The surface this nanobody covers is a set of helices and connecting loops on a phage protein from Enterobacterales. It mixes charged side chains, many of them acidic, with nonpolar patches.

Target sequence: MSNQSIKQVVKAMCEATAGGREAMAGALGLSLTSFNNKLYEKNGCRSFDLNELLAMQDISKTVLFAEFVARESNRLLVDRISPAELDETELFVLRSGVDEMQGRLALFMKDSLADGVIDNEEEQKIKMMLDGLISQIRTFMNAFVSLHQKRN

Starting nanobody: ELQLVESGGGLVQAGGSLTVSCAASGFSLRYFAMGWSRQAPGKERELVAGIKRYSSTKYADTVKGRFTISRDNAKNTLYLQMNSLKPEDTAMYYCARLSYNRNFYKYFDYWGQGTQVTVSG

Here is the predicted structure of the unmutated complex.
Amino acid sequence: MSNQSIKQVVKAMCEATAGGREAMAGALGLSLTSFNNKLYEKNGCRSFDLNELLAMQDISKTVLFAEFVARESNRLLVDRISPAELDETELFVLRSGVDEMQGRLALFMKDSLADGVIDNEEEQKIKMMLDGLISQIRTFMNAFVSLHQKRN
Amino acid sequence: ELQLVESGGGLVQAGGSLTVSCAASGFSLRYFAMGWSRQAPGKERELVAGIKRYSSTKYADTVKGRFTISRDNAKNTLYLQMNSLKPEDTAMYYCARLSYNRNFYKYFDYWGQGTQVTVSG
């Protein structure tokens, strides 16, 4: 499915961060050498612990580690949208995104059935598109509820 | 140092085309959803196009079918191809990055300085 390892996820979080790996190491209170030893598990060093991985995610301003955990657990990750980012225009755009993804999936399934057989590559793409559609629908519903909830 | 630098704006006649670019530095843009916003004088900022990490796109109704957002991850650059330009497309165009905070909410955390697009005609 995904060939992404936890090592690759840590590298990605560094690449997402201003100042890269050196800045990430400093933010964790590590020298670059210590960081690299943890990353490559060299010189008897253990890999990063959970708190370090969560901190790297927060520092990188991504959800790359959460995505990894969800993928490894065969679960979906769904975005939260803050109330400060919502208005009726944004809600309409999210709804239009759902409609577009649904249409693309329907067209791909129709094209895939043109020869009466769905091969392994087509199956994987259908699953990926469906997961994306489900995540988008949930994002829209969360935004709809958030926009219309009483705020304190 | 994190920067988003827009370029490619200018004066164009109505019905014409223009491509604006956004060069990202200090981070890999491939890990973020990115977007283009615009602001005309006296008007509120409007998100006109967005592209997700996995290249799904969305557009404001006012530009759908005329504008195309894309990115080149190898060049760390975001693009907006604008066709069939109208005088009402005249605005300062800003590249924007969408990030997650510690509570996993998405928010725009960086904009560039903008590039002016002026459509005469």
């Amino acid at each position: 499915m995904s060939n992404q390892s936890i090592k690759q996820v840590v590298k990605a979080m560094c690449e997402a961060t201003a100042g890269g790996r050196e800045a990430m190491a400093g933010a964790l209170g590590l020298s670059l050498t210590s960081f690299n030893n943890k990353l490559y598990e060299k010189n008897g060093c253990r890999s990063f612990d959970l708190n370090e991985l969560l901190a790297m995610q927060d520092i990188s301003k991504t959800v790359l580690f959460a995505e990894f955990v969800a993928r490894e657990s065969n679960r979906l990750l769904v975005d939260r949208i803050s109330p400060a980012e919502l208005d009726e225009t944004e809600l309409f755009v999210l709804r239009s995104g759902v409609d577009e993804m649904q249409g693309r999936l329907a067209l791909f399934m129709k094209d895939s059935l043109a020869d009466g057989v769905i091969d392994n590559e087509e199956e994987q793409k259908i699953k990926m598109m469906l997961d994306g559609l489900i995540s988008q629908i949930r994002t829209f519903m969360n935004a709809f509820v958030s926009l219309h909830q009483k705020r304190n | 140092e994190l920067q988003l630098v827009e370029s490619g704006g200018g004066l164009v006649q109505a019905g014409g085309s223009l491509t604006v670019s956004c060069a990202a530095s200090g981070f890999s843009l491939r890990y973020f959803a990115m977007g283009w916003s615009r602001q005309a004088p006296g008007k509120e900022r409007e998100l006109v196009a967005g592209i997700k990490r996995y290249s799904s796109t969305k557009y404001a109704d006012t530009v759908k079918g005329r504008f195309t957002i894309s990115r080149d991850n190898a060049k760390n650059t975001l693009y907006l191809q604008m066709n069939s330009l109208k005088p009402e497309d005249t605005a300062m165009y800003y590249c924007a990055r969408l990030s997650y905070n510690r509570n996993f909410y998405k928010y725009f955390d960086y904009w560039g300085q903008g590039t002016q697009v002026t459509v005469s005609g």

Structures and outcomes here are computed rather than measured, with each change in binding reflecting how a structure prediction model rates the variant's interface. Residues are numbered sequentially along each chain, without an antibody numbering scheme. Each variant is made from and compared with the current lead, initially the starting nanobody, and all substitutions are in the binder.

The first variant combines F27K with Y100Q and ranks far worse. F27 in CDR1 only grazes the target, but Y100 in CDR3 lies against target T62, V63 and D79, hydrogen bonding to D79 and, backbone to backbone, to K61. Glutamine could keep the backbone bond but lacks the broad ring, a plausible cost. The variant cannot be placed reliably, so its own contacts are unknown.

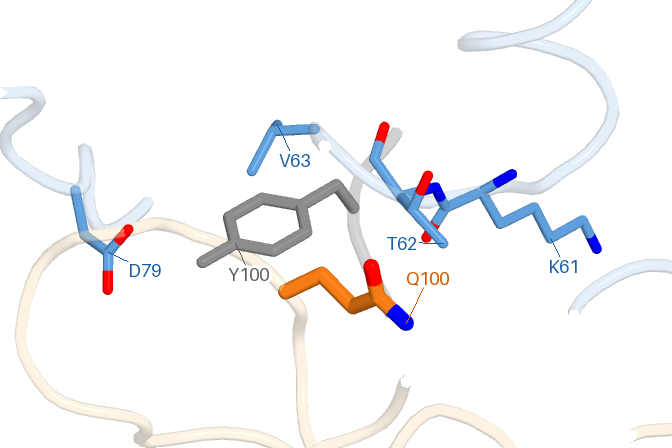
Y100Q is overlaid on the lead's pose, with the old side chain gray, the new one orange and target K61, T62, V63 and D79 blue. In every panel, a dashed line is a polar contact in that particular model; the text counts only contacts that most of the models share.

R53Y with R102K is expected to reduce affinity. R53 in CDR2 forms a salt bridge with target E67, whereas R102 in CDR3 just brushes target D58. No dependable pose emerges, but an uncharged tyrosine cannot preserve the bridge, which may explain the decline.

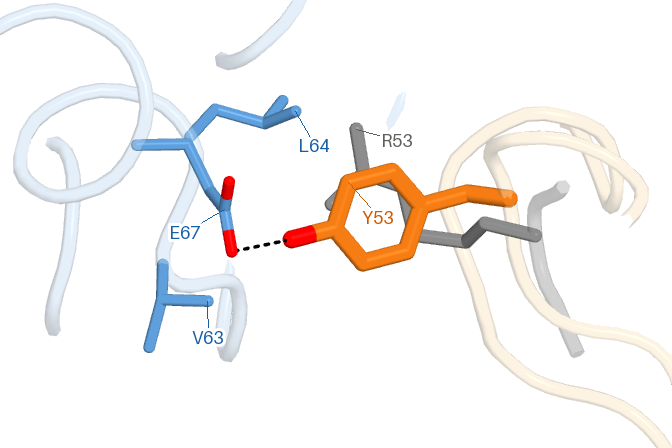
R53Y is shown beside target V63, L64 and E67.

K52S together with N103S ranks better and becomes the current lead. In CDR2, K52 gives up a hydrogen bond to target Q136, and in CDR3, N103 loses a faint contact with target R80. Neither serine engages the target steadily, while binder F104 shifts from target V63 to Q57. These contacts do not readily explain the gain.

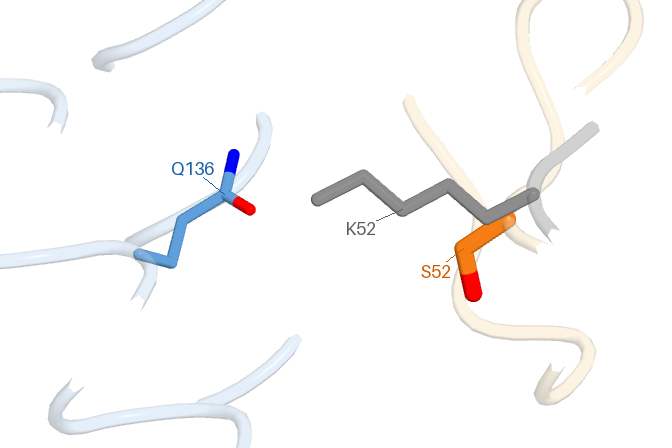
K52S is shown with target Q136.

Pairing S56G with Y59L leaves the ranking essentially unchanged, so neither is kept. These CDR2 substitutions remove S56's packing against target M101 and Y59's light touch on target E100, and binder T57 loses its hydrogen bond to E100. Those contacts appear dispensable here.

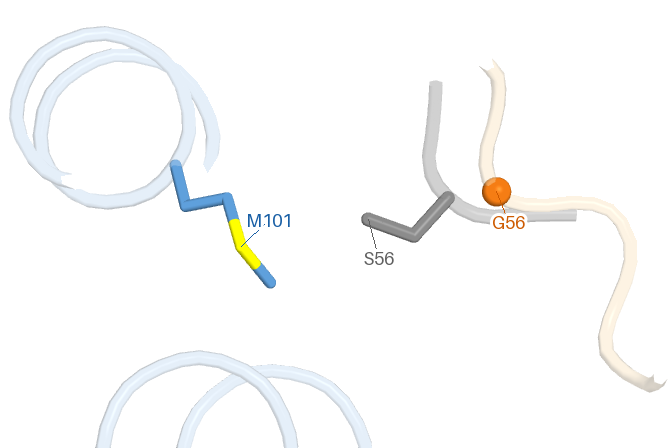
S56G appears next to target M101.

A variant carrying F27Y, F32W, F104Y and D109H is expected to reduce affinity sharply. In the lead, CDR1's F32 nestles against target A16, K61 and T62, with F27 peripheral. In CDR3, F104 meets target Q57 and D109 pairs with K61. Crowding by tryptophan or loss of the salt bridge could matter, but there is no reliable pose to check.

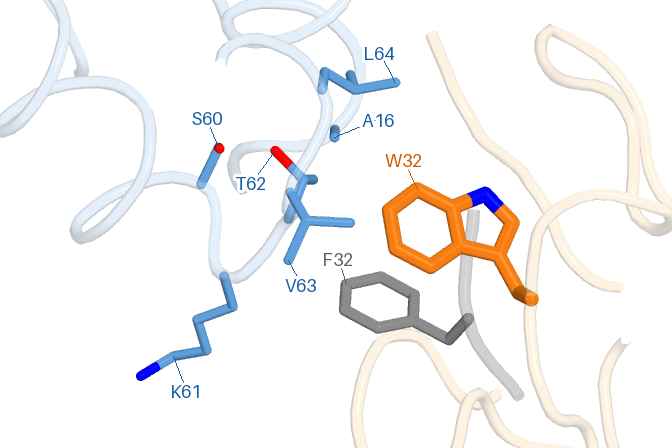
F32W is shown among target A16 and S60 through L64.

Combining F32W with K58E also ranks far worse, with the binding geometry unresolved. The recurrence of F32W suggests limited room for a larger ring. However, K58 in CDR2 rests against target V93 on an acidic helix, where a glutamate could be unwelcome too.

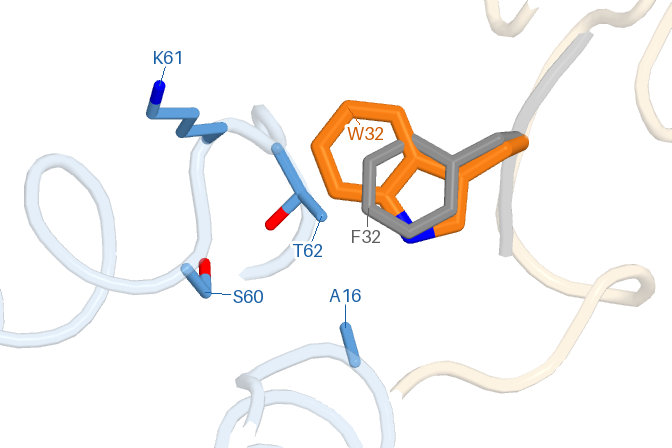
F32W is overlaid on the lead's pose near target A16, S60, K61 and T62.

With F27I, T57R, Y59R and S99D, the ranking falls steeply and no clear pose remains. The lead's T57 hydrogen bonds to target E100 and R104, and S99 in CDR3 sits against target K61, while F27 and Y59 make marginal contact. Two long arginines may fit poorly in CDR2, though no single substitution can be blamed.

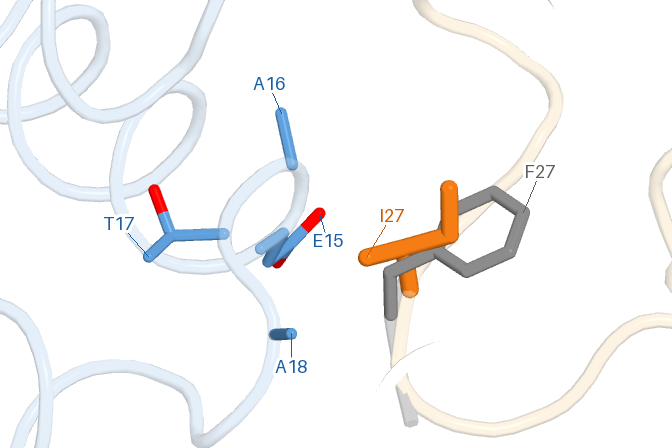
F27I is shown alongside target E15, A16, T17 and A18.

R97N plus Y100N ranks far worse. Replacing R97 in CDR3 removes a positive charge close to target K61, which should ease repulsion. Any such benefit is probably outweighed by losing the Y100 ring from target K61, T62, V63 and D79, although the new contacts cannot be assigned.

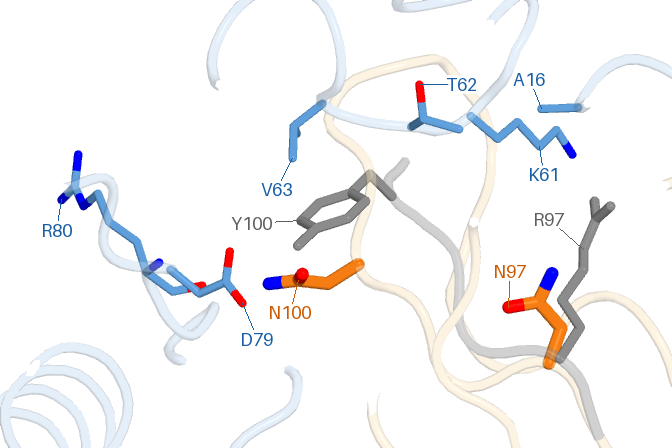
Y100N and R97N are overlaid on the lead's pose near target K61, T62, V63 and D79.

Y54R and K106H together are expected to reduce affinity greatly. Y54 in CDR2 hardly reaches target E67, but K106 in CDR3 lies against target D79 and forms a salt bridge with it. Histidine is shorter and mostly neutral, so it probably cannot sustain that pairing. The variant's placement is uncertain.

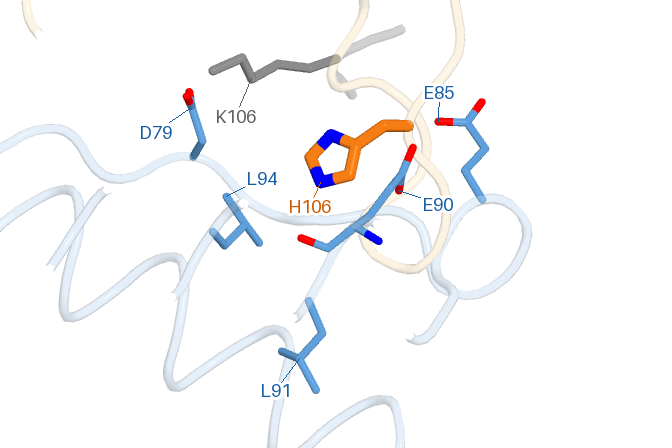
K106H is overlaid on the lead's pose near target D79, E85 and E90.

The combination of S28T, S55G, K106G and Y107D ranks far worse and yields no trustworthy pose. In the lead, CDR1's S28 shares a backbone hydrogen bond with target E15, while S55 and Y107 contribute little direct contact. Glycine at 106 cannot bridge to target D79, and a new aspartate next door might add repulsion.

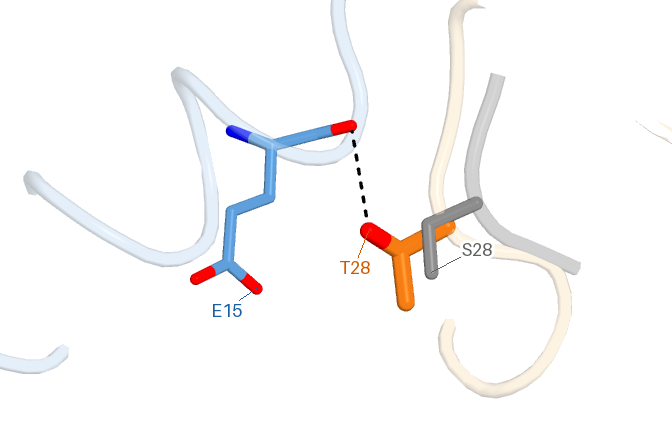
S28T is shown with target E15.

Introducing F27N and Y31K is expected to reduce affinity substantially. Unlike the peripheral F27, Y31 in CDR1 is well engaged, fitting against target A12, E15, A16 and L64 and hydrogen bonding to E15. The variant has no settled pose, but lysine seems a poor replacement for a ring on this largely nonpolar patch.

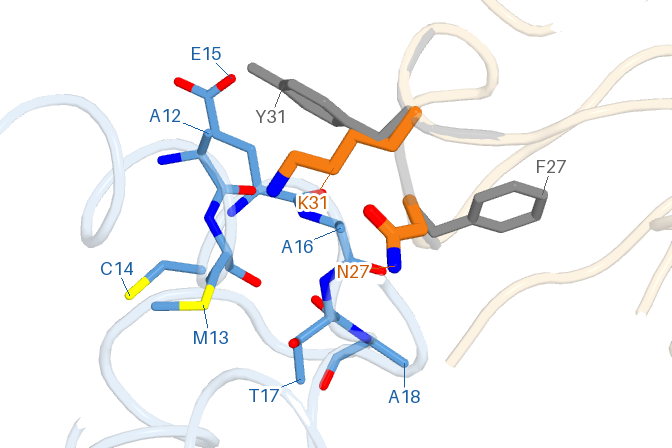
Y31K and F27N are overlaid on the lead's pose beside target A12 through A18.

K58D with K106W ranks far worse, again without a dependable placement. The lead's lysines contact target V93 and D79, respectively. Tryptophan offers bulk but no charge for D79, and aspartate brings negative charge toward an acidic surface, so either could contribute.

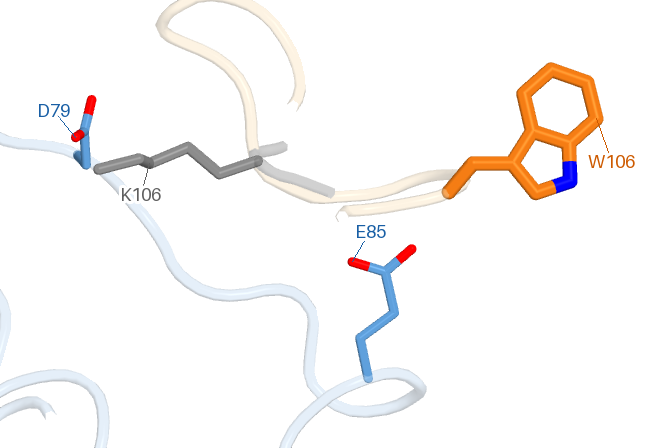
K106W is overlaid on the lead's pose near target D79 and E85.

G50Y with S103N is expected to enhance affinity, and both carry forward into the current lead. Where glycine had no stable contact, Y50 in CDR2 now lies against target F92, V93 and S96. Binder K58 gains contacts with F92 and S96, and framework L47 also reaches F92. The restored N103 makes no lasting contact, so the added packing is the likelier explanation, though it is not tested alone.

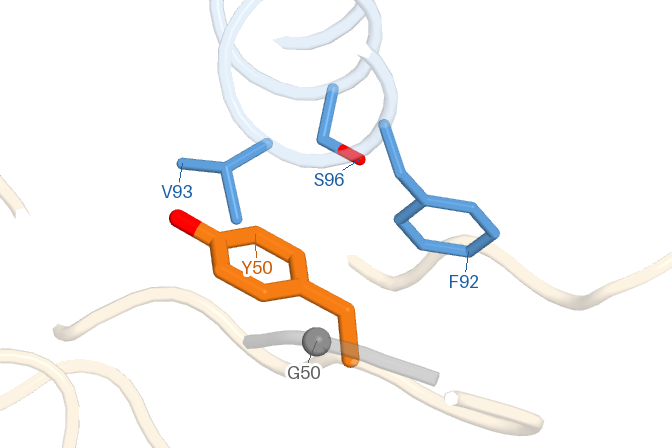
G50Y is shown with target F92, V93 and S96.

Y50G paired with Y100K ranks far worse. One ring is taken from the target's F92 patch, and the other from target K61, T62 and V63, along with its hydroxyl bond to D79. Losing both packing surfaces may be why no convincing pose is found.

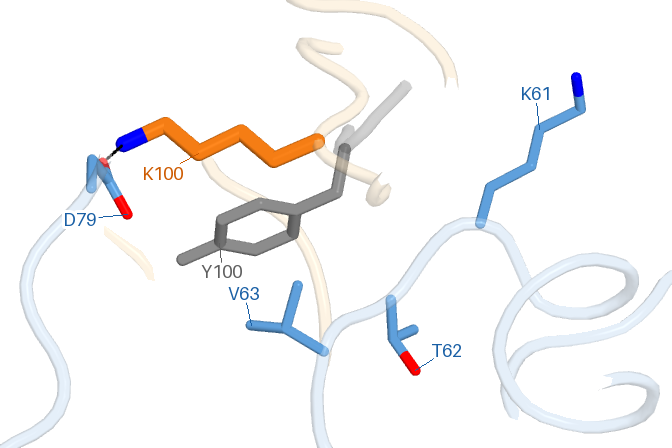
Y100K appears beside target K61, T62, V63 and D79.

For R53L with S56R, the expectation is greatly reduced affinity. Leucine cannot keep R53's salt bridge to target E67, and arginine may be too large where S56 now touches target E100. The pose is unclear, but moving the positive charge along CDR2 apparently does not compensate.

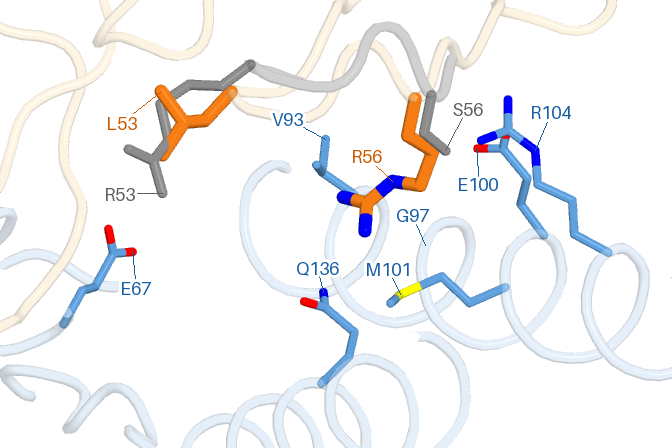
S56R and R53L are shown with target residues including E67, E100, M101 and R104.

A variant with G26T, K58F, L98I and Y105R ranks better and takes over as the current lead. T26 in CDR1 keeps a backbone hydrogen bond to target G19 and adds packing against A18. F58 lies across target F92, S96 and D99, giving up lysine's salt bridge to D99 but also its likely repulsion from target R95.

In CDR3, I98 loses leucine's contact with target V93. R105 trades tyrosine's hydrogen bond to target R80 and packing along R80 to P83 for contact with S82 and a salt bridge to E85. Target K61 gains contact with binder F32 while parting from binder R97 and D109. Better packing and charge matching may both help, but their shares cannot be separated.

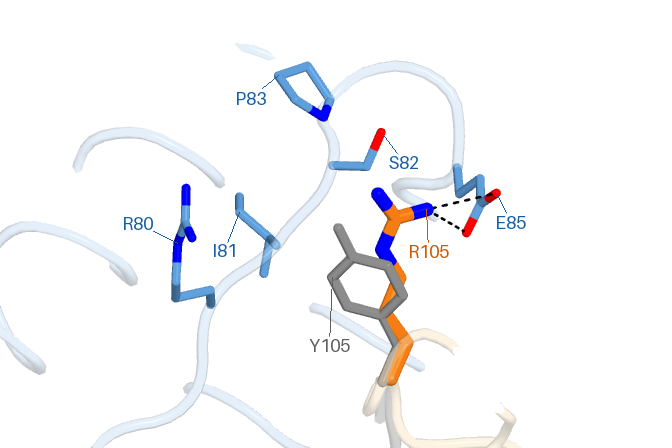
Y105R is shown beside target R80, I81, S82, P83 and E85.

Y31R with F104Q ranks far worse and cannot be positioned reliably. F104 only skims target Q57 and V63 in this lead, so suspicion falls on losing Y31 from target A12, E15, A16 and L64. As with lysine earlier, a positive charge near E15 seems not to replace the ring.

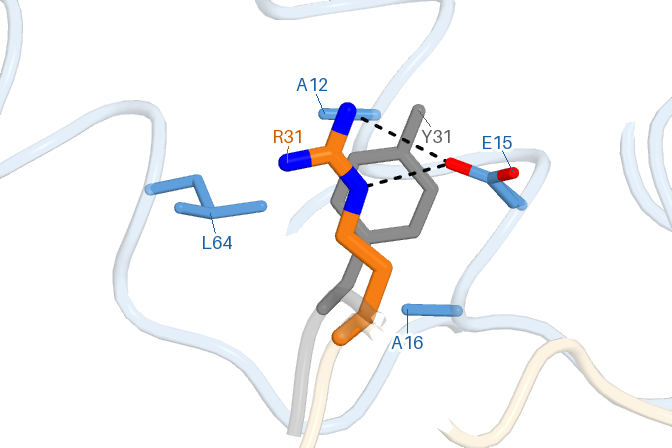
Y31R is shown among target A12, E15, A16 and L64.

The best design overall carries G26T, G50Y, K52S, K58F, L98I and Y105R, with position 103 back to asparagine. It ranks far better than the start, and its interface is predicted with moderate confidence.

Final nanobody: ELQLVESGGGLVQAGGSLTVSCAASTFSLRYFAMGWSRQAPGKERELVAYISRYSSTFYADTVKGRFTISRDNAKNTLYLQMNSLKPEDTAMYYCARISYNRNFRKYFDYWGQGTQVTVSG

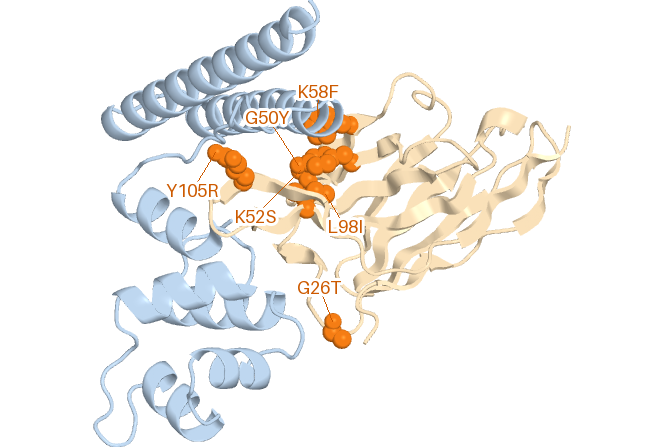
The final complex shows the target in pale blue and the binder in pale orange, with side chains that differ from the start as orange spheres.

The predictions favor a binder that lays aromatic rings on three parts of this target: Y31 and F32 around target A16, Y100 against target T62 and V63, and Y50 and F58 on the helix bearing target F92 and S96. Backbone hydrogen bonds from binder positions 26, 28 and 100 support this arrangement. Around it, the favored side chains are long and positive, with binder R53, R102, R105 and K106 meeting target E67, D58, E85 and D79, respectively.

Because substitutions always come in groups, advice on single positions remains an inference. With that limit, the predictions argue against trading the tyrosines at 31 and 100 for flexible polar or charged residues, enlarging F32 to tryptophan, placing an acid at 58, or removing the positive charge at 53 or 106.